The target was a transcriptional regulator from Desulforamulus.

Target sequence: MDEKEQLYVNLMMDHLPEDCEVIALKKQGYLTENMQFTQKAHQYVEDFLASKKEAVFLAIIELGPEARKSSIMKYAGIKQMGVLADVVNRLVVEGKVKKENGKFYILA

Starting antibody Fv, with the heavy chain (HC) and light chain (LC) each numbered sequentially: VH: QVQLVQSGAEVKKPGSSVKVSCKVSGGSLYVNAINWVRQAPGQGLEWMGRINLMLGLINYAQKFQGRVTITADESTSTAYMELSSLRSEDTAVYYCARIFGFDALDIWGQGTMVTVSS VL: DIQMTQSPSSLSASVGDRVTITCQASQDIYDDLNWYQHKPGKAPNLLISDATHLHTGVPSRFSGSGSGTHFTFTISSLQPEDIATYYCQHGDDNGTITFGQGTKLEIK

Predicted structure:
Amino acid sequence: MDEKEQLYVNLMMDHLPEDCEVIALKKQGYLTENMQFTQKAHQYVEDFLASKKEAVFLAIIELGPEARKSSIMKYAGIKQMGVLADVVNRLVVEGKVKKENGKFYILA
Amino acid sequence: QVQLVQSGAEVKKPGSSVKVSCKVSGGSLYVNAINWVRQAPGQGLEWMGRINLMLGLINYAQKFQGRVTITADESTSTAYMELSSLRSEDTAVYYCARIFGFDALDIWGQGTMVTVSS
Amino acid sequence: DIQMTQSPSSLSASVGDRVTITCQASQDIYDDLNWYQHKPGKAPNLLISDATHLHTGVPSRFSGSGSGTHFTFTISSLQPEDIATYYCQHGDDNGTITFGQGTKLEIK
Repeated sequence: MDEKEQLYVNLMMDHLPEDCEVIALKKQGYLTENMQFTQKAHQYVEDFLASKKEAVFLAIIELGPEARKSSIMKYAGIKQMGVLADVVNRLVVEGKVKKENGKFYILA
Repeated sequence: QVQLVQSGAEVKKPGSSVKVSCKVSGGSLYVNAINWVRQAPGQGLEWMGRINLMLGLINYAQKFQGRVTITADESTSTAYMELSSLRSEDTAVYYCARIFGFDALDIWGQGTMVTVSS
Repeated sequence: DIQMTQSPSSLSASVGDRVTITCQASQDIYDDLNWYQHKPGKAPNLLISDATHLHTGVPSRFSGSGSGTHFTFTISSLQPEDIATYYCQHGDDNGTITFGQGTKLEIK
């Protein structure tokens, strides 16, 4: 898993981070002492998800609606299901993808 | 180590409201979409709703639409579920839980017993 | 709305037995099905995600299979601590979460 995805996963707490990882996130300016996201963290999350949207969108086009989530992840270069979910959820909210009966469809 | 810590047990009269809290400890509320699930005595699990601050979405189960309000306070990392117009049938253990992946619930609060009786 | 129907509603088995529980979805949900264990006085515990994925820290005697409308949850060798009610669960296209009615497992 690359360093950018690992940082994202740590911020999202998908891989329940160790106390030392939390301390590092606070020291790096991503979390406040009260565990709130700083503006730096918000921007990192938005930039990271934006960087994955095109790859996921293309994966859904190329693989079609019958593709397993793991196949979409492999095609898009994503290692964690939480990353795929966050990207797909954004594409759905933006009206670019529809989720129907466990499958993902492109909306023009 | 993310944990969900809920407020204590409550005893309420019919017609009143209850507000249960769920504090996200060891993590950020912003990224931990919080769901509310209840279980009445002798019954199964029943989903009530969810708040996702990162997407700016709040969803309610149709059964509770109009009676349930889910809110969040990011400054205290706490989500709230308020159920109004309580009836004896609302006697249940109320849980908060976070989303893992698309729709699984991997971390649960300890539960809050709400008893509605005269 | 998608309905989840579990079979059986309850069962008794001996320590060491192979236990099988099924979940039927009213529509094709591909692999979007999760399994939980719920013991009295405790919060539910996620066992299986996406039909077949064993969640971190869950003993290997638990497994899941199936896709489409028919799903199976198996305990390969029942242990005394497995006394619980088991639930299947799906999240639909609108973000609504639905649980099956539950299967109560008892030890003879």

All structures and changes in binding were predicted computationally, and none was measured experimentally.

## Candidate 1: HC L55T

HC L55, in CDR-H2, lay against target N89 and R90. Replacing it with threonine lowered predicted affinity, so the starting design remained the reference. Threonine made no lasting contact, and the pose shifted, loosening CDR-H1 from target M12, F37 and H42. Leucine's longer nonpolar side chain probably steadied this edge of the interface.

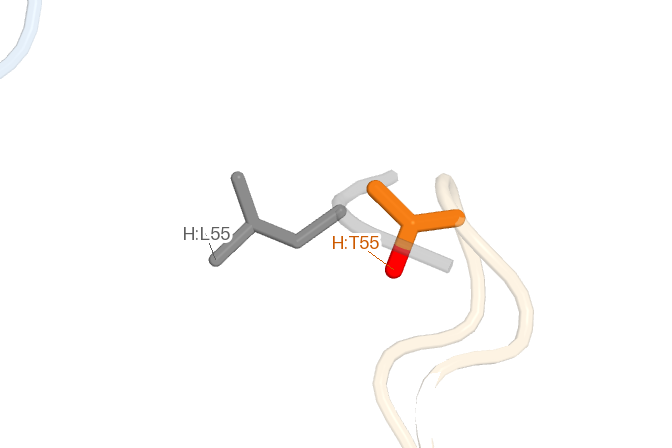
HC L55T is shown with the old binder overlaid on the new pose, the old side chain gray and the new orange; target residues, blue in other close-ups, are too distant to appear. These views use one predicted model apiece and draw its polar contacts as dashes; the description keeps to bonds found in a majority of the models.

## Candidate 2: LC H53S/T56E

Neither of these CDR-L2 residues had consistently touched the target. Predicted affinity was higher with the pair, which became the reference. LC S53 remained out of contact, while LC E56 grazed target H15. Glutamate may interact favorably with histidine, but so marginal a contact did not settle which substitution helped.

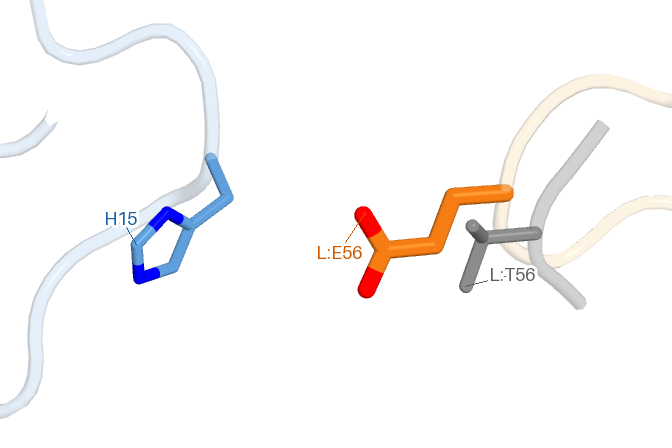
LC T56E is shown with target H15.

## Candidate 3: LC D32L

In CDR-L1, LC D32 formed salt bridges with target K69 and K99. Leucine gave much lower predicted affinity and was discarded. No reliable binding pose emerged, plausibly because the lysines had lost their shared countercharge.

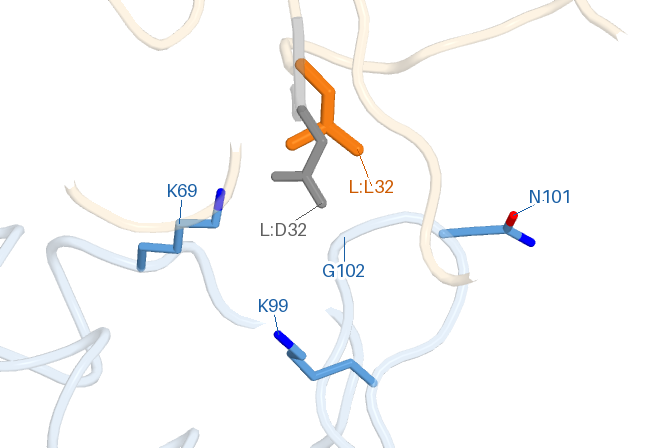
LC D32L is shown with target K69, K99, N101 and G102.

## Candidate 4: HC R98E/LC D32Q

HC R98, in CDR-H3, hydrogen-bonded to the backbone of target M13, and LC D32 bridged the target lysines. Predicted affinity was far lower, and the reference stood. In a shifted pose, HC E98 sat near target D14, while LC Q32 touched target G102 without salt bridges. Repulsion between acids and lost charge pairing could both have contributed.

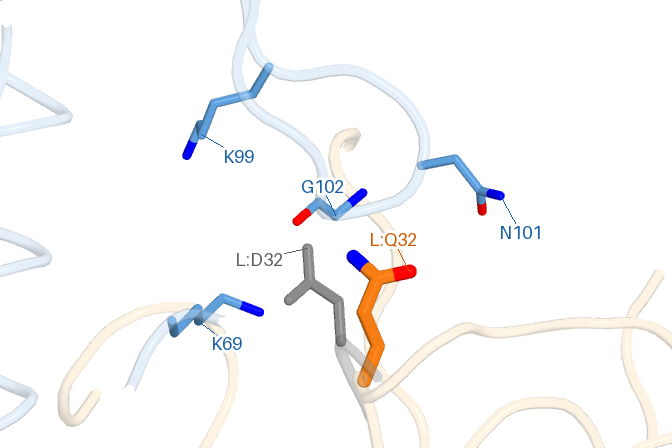
LC D32Q is shown with target K69, K99, N101 and G102.

## Candidate 5: LC Y30N

LC Y30, in CDR-L1, hydrogen-bonded to the backbone of target E66 and rested against G102. Asparagine raised predicted affinity and was carried forward. It hydrogen-bonded to the backbone of target A67 and G102 and also touched E66 and K103. A compact amide apparently suited these loop backbones better than a bulky ring.

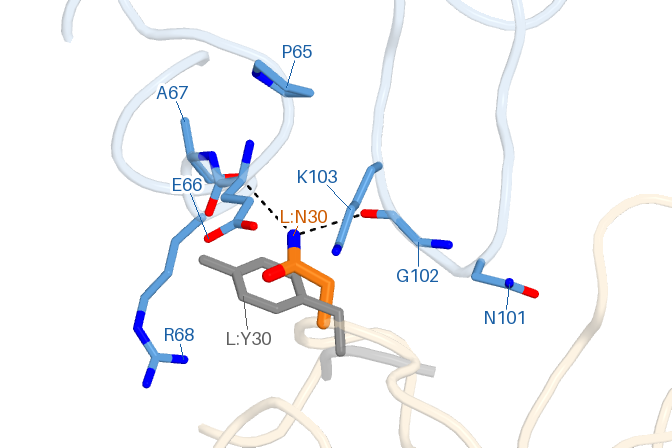
LC Y30N is shown among target residues including E66, A67, G102 and K103.

## Candidate 6: LC T96I

LC T96, in CDR-L3, had no persistent target contact. Predicted affinity was essentially unchanged with isoleucine, and the reference was kept. The new side chain also found no partner, so its added hydrophobicity probably went unused.

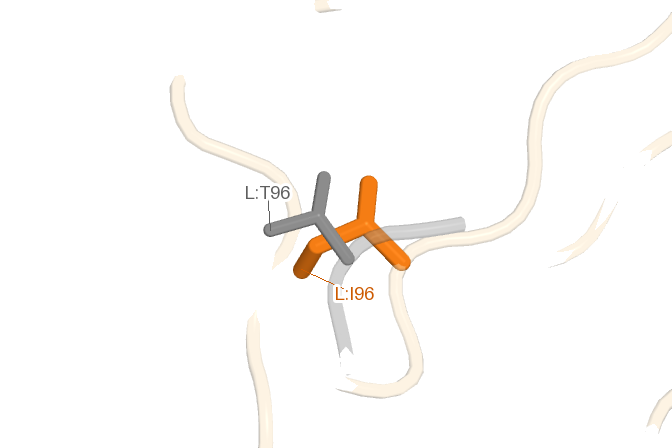
LC T96I is shown with no target residue nearby.

## Candidate 7: LC D32L

In the reference carrying LC N30, LC D32 touched target G102 as well as bridging K69 and K99. Leucine again left predicted affinity much lower and was not retained. It lay against target K69 and G102, suggesting that nonpolar contact could not replace the negative charge.

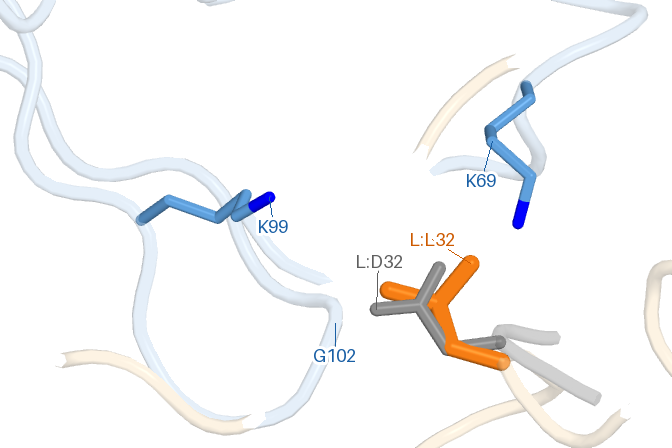
LC D32L is shown with target K69, K99 and G102.

## Candidate 8: HC N32G/L57T

HC N32 in CDR-H1 and HC L57 in CDR-H2 both lacked stable target contacts. The candidate roughly matched the reference in predicted affinity and was not adopted. Neither smaller residue engaged the target, consistent with a minor role for these positions.

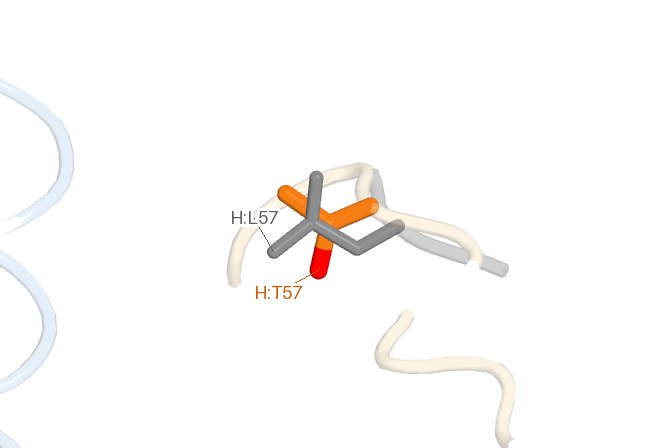
HC L57T is shown with no target residue in range.

## Candidate 9: HC S28N/LC D50Q

HC S28, in CDR-H1, touched target F37, while LC D50, in CDR-L2, formed a salt bridge with target K69 and contacted M81. Predicted affinity held level, leaving the reference in place. HC N28 hydrogen-bonded to the backbone of target M35. LC Q50 kept both neighbors and hydrogen-bonded to target K69. These bonds may have offset the loss of its salt bridge and of that between LC D32 and target K99.

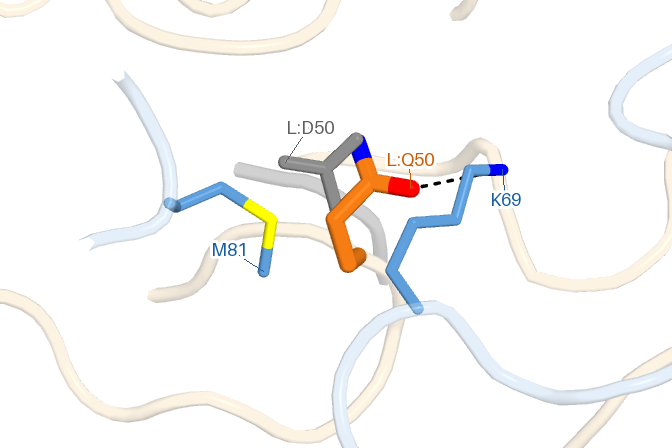
LC D50Q is shown with target K69 and M81.

## Candidate 10: HC V31M/LC D50V

HC V31, in CDR-H1, sat against target M12 and F37, and LC D50 paired with target K69. This combination had lower predicted affinity and was dropped. HC M31 kept target M12 but lost F37, while LC V50 touched target K69 and M81 without a polar bond. Either methionine's length or valine's inability to bond with lysine could have been responsible.

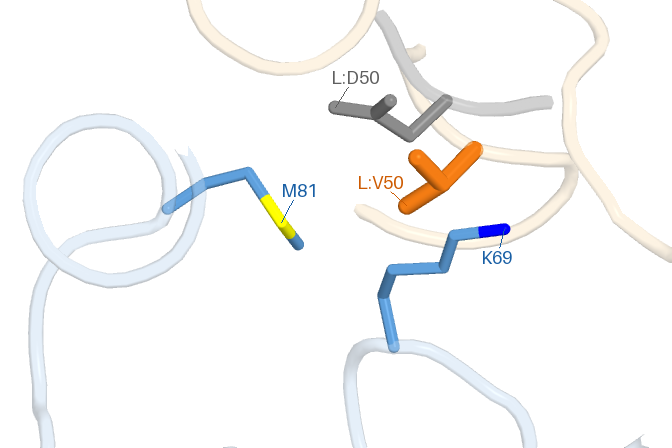
LC D50V is shown with target K69 and M81.

## Candidate 11: LC D31E/D50Q

Both aspartates formed salt bridges with target K69, and LC D31, in CDR-L1, also hydrogen-bonded to its backbone. There was no appreciable change in predicted affinity, so the reference stayed. LC E31 preserved both interactions and reached target R68, while LC Q50 hydrogen-bonded to target K69. A neutral polar residue again seemed adequate at LC 50.

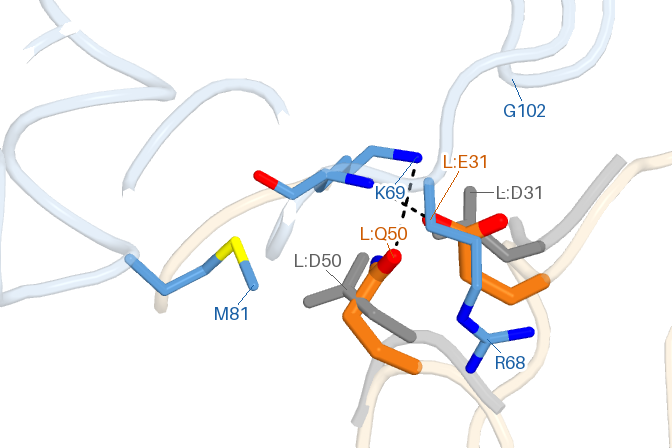
LC D31E/D50Q is shown with target R68, K69, M81 and G102.

## Candidate 12: HC N52D/LC E56T

HC N52, in CDR-H2, had no regular partner, whereas LC E56 hydrogen-bonded to target H15 in this reference. Predicted affinity was lower, and neither substitution was kept. Neither new residue engaged the target, and HC contacts with target M12, H42 and N89 disappeared. The result fitted a useful role for LC E56, although an indirect effect of HC N52D was also possible.

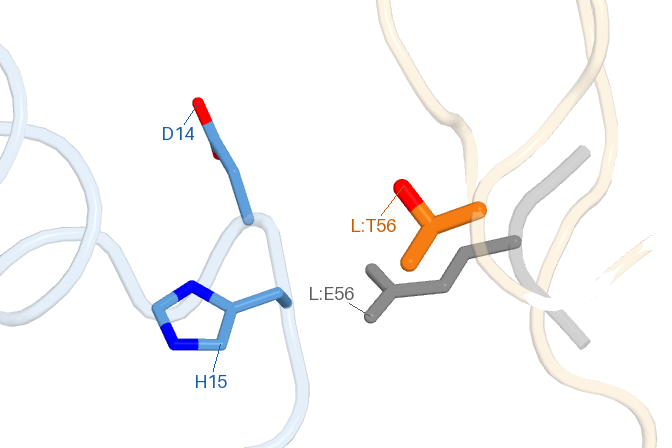
LC E56T is shown with target D14 and H15.

## Candidate 13: HC Y30W/LC D32Y

HC Y30, in CDR-H1, lay against target F37 and H42, and LC D32 paired with target K69 and K99. With the two aromatic substitutions, predicted affinity was far lower, and the candidate was set aside. HC W30 hydrogen-bonded to target H42 but left F37. LC Y32 contacted target K69, G102 and F104 without salt bridges. Given the LC D32L results, the missing charge was the likelier cause, though tryptophan was not tested alone.

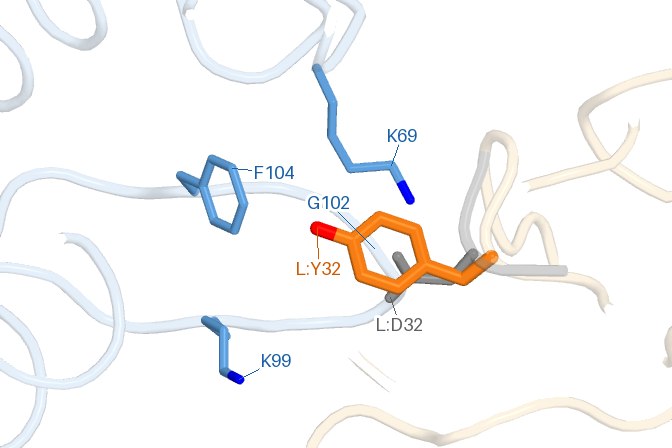
LC D32Y is shown with target K69, K99, G102 and F104.

## Candidate 14: HC F102L

HC F102, in CDR-H3, nestled among target M81, L84, A85, V88 and F104, flanked by K69 and K99. Leucine lowered predicted affinity sharply, so phenylalanine stayed. The smaller side chain lost target M81 and L84, and several HC contacts elsewhere also lapsed. This largely hydrophobic pocket appeared to need the size and shape of the ring.

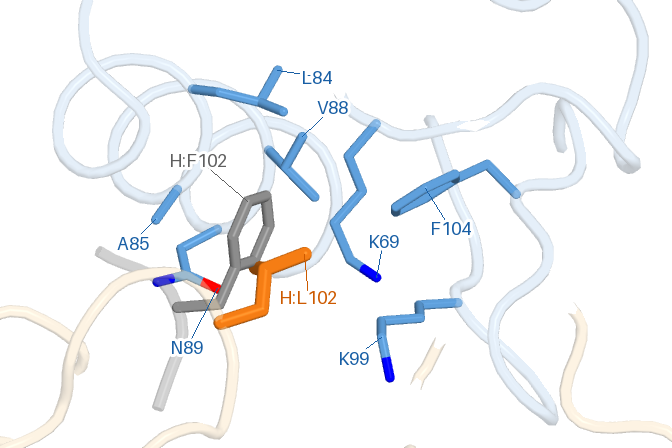
HC F102L is shown among target residues including K69, L84, A85, V88 and F104.

## Candidate 15: HC V31A/LC D31T

HC V31 contacted target M12 and F37, while LC D31 bonded to both the side chain and backbone of target K69. Higher predicted affinity made this candidate the reference. HC A31 kept both contacts and HC M54 regained one with target D86, whereas LC T31 had no stable partner. Alanine may have let the HC settle more comfortably against the target.

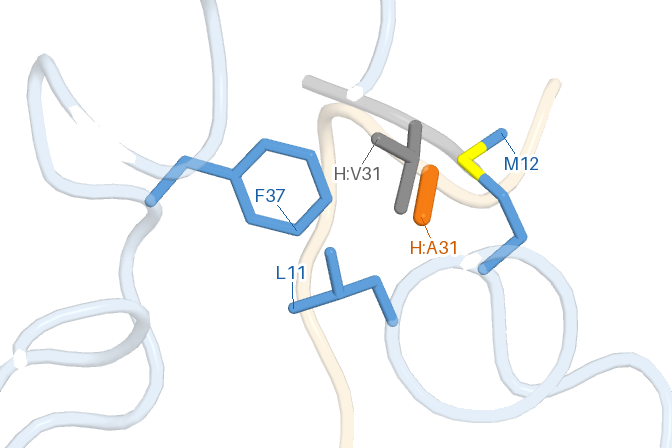
HC V31A is shown with target L11, M12 and F37.

## Candidate 16: HC R98W/F102E

HC R98 bonded to the backbone of target M13, and HC F102 filled the hydrophobic pocket. Predicted affinity was much lower than for the reference, which was retained. HC W98 made no lasting contact, and HC E102 only brushed target M81. A carboxylate was probably ill suited to the nonpolar pocket, and losing the backbone bond may have added to the cost.

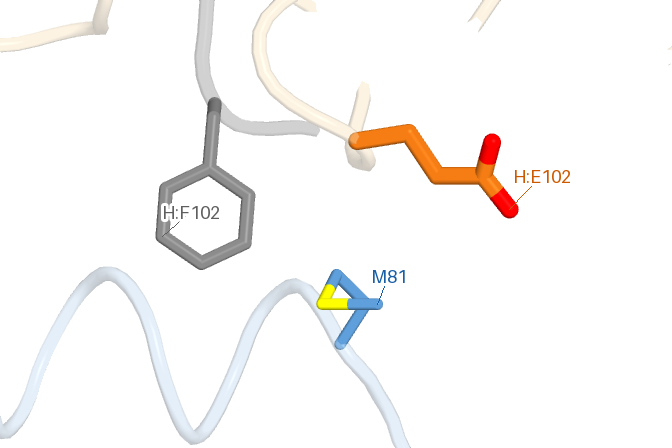
HC F102E is shown with target M81, with the old binder overlaid on the new pose.

## Candidate 17: HC D103L/LC E56K

HC D103, in CDR-H3, and LC E56 made only glancing contacts, with target K99 and H15 respectively. Replacing both acids lowered predicted affinity, and the reference stood. HC L103 lost its contact, while LC K56 still skimmed target H15. These small differences explained little, though longer-range electrostatics may have mattered.

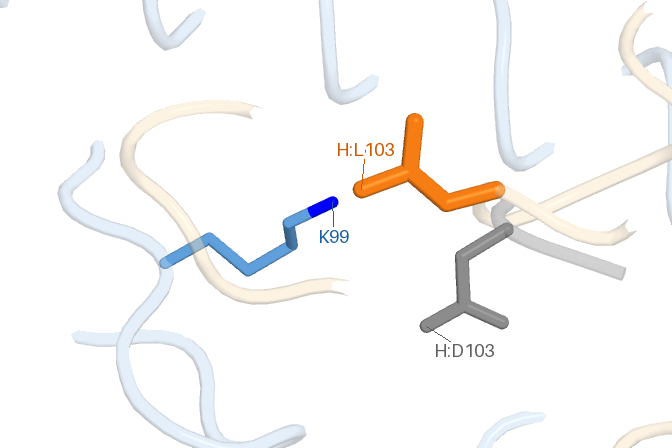
HC D103L is shown with target K99.

## Candidate 18: LC T31D

LC T31, which had no consistent target contact, was returned to aspartate. Predicted affinity was about the same, and threonine was kept. LC D31 restored the salt bridge and backbone bond to target K69 and touched R68. These perhaps added little because LC D32 and D50 already paired with that lysine. The reversion pointed to HC V31A as the source of the gain in candidate 15.

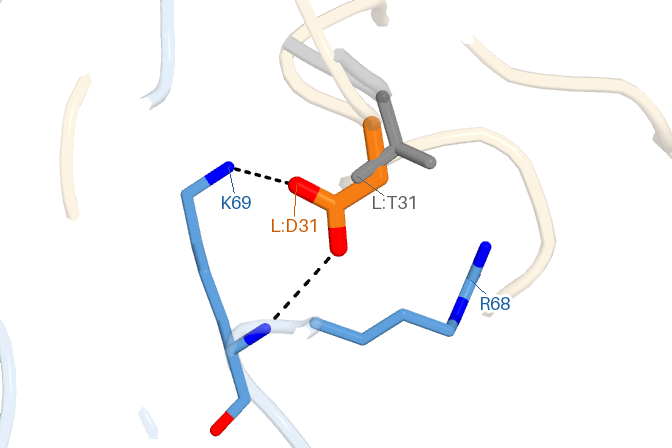
LC T31D is shown with target R68 and K69.

## Final design and target preferences

Candidate 15 was the best design overall, with far higher predicted affinity than the starting Fv. It carried HC V31A and LC Y30N/D31T/H53S/T56E.

Final sequence: VH: QVQLVQSGAEVKKPGSSVKVSCKVSGGSLYANAINWVRQAPGQGLEWMGRINLMLGLINYAQKFQGRVTITADESTSTAYMELSSLRSEDTAVYYCARIFGFDALDIWGQGTMVTVSS VL: DIQMTQSPSSLSASVGDRVTITCQASQDINTDLNWYQHKPGKAPNLLISDATSLHEGVPSRFSGSGSGTHFTFTISSLQPEDIATYYCQHGDDNGTITFGQGTKLEIK

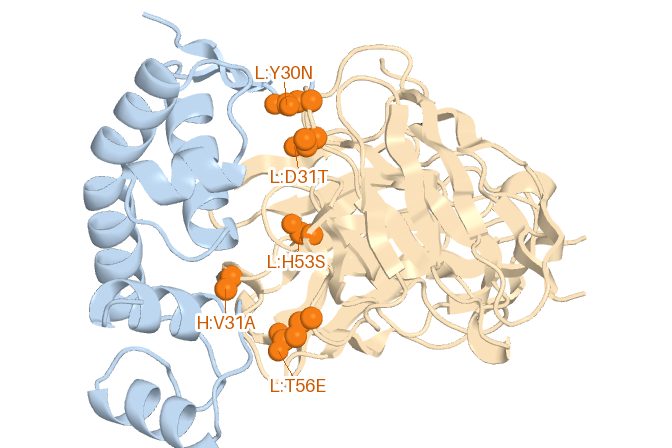
The final complex is shown with the target pale blue, the binder pale orange and the side chains that differ from the start as orange spheres.

Above all, the predictions favored phenylalanine at HC 102, filling the pocket lined by target M81, L84, A85, V88 and F104, and aspartate at LC 32, pairing with target K69 and K99. Every candidate that replaced either had much lower predicted affinity.

Around this core, they favored a small amide at LC 30 for the target backbone near G102, a small nonpolar residue at HC 31 against target M12 and F37, and leucine over threonine at HC 55 beside target N89. Arginine at HC 98, glutamate at LC 56 and a hydrogen-bond acceptor at LC 50 were supported only by paired substitutions. LC 31 tolerated aspartate, glutamate or threonine.

The predictions argued against uncharged residues at LC 32 and smaller or charged residues at HC 102. Less certainly, they also disfavored an acid at HC 98 near target D14, and removing the acids at HC 103 and LC 56 together.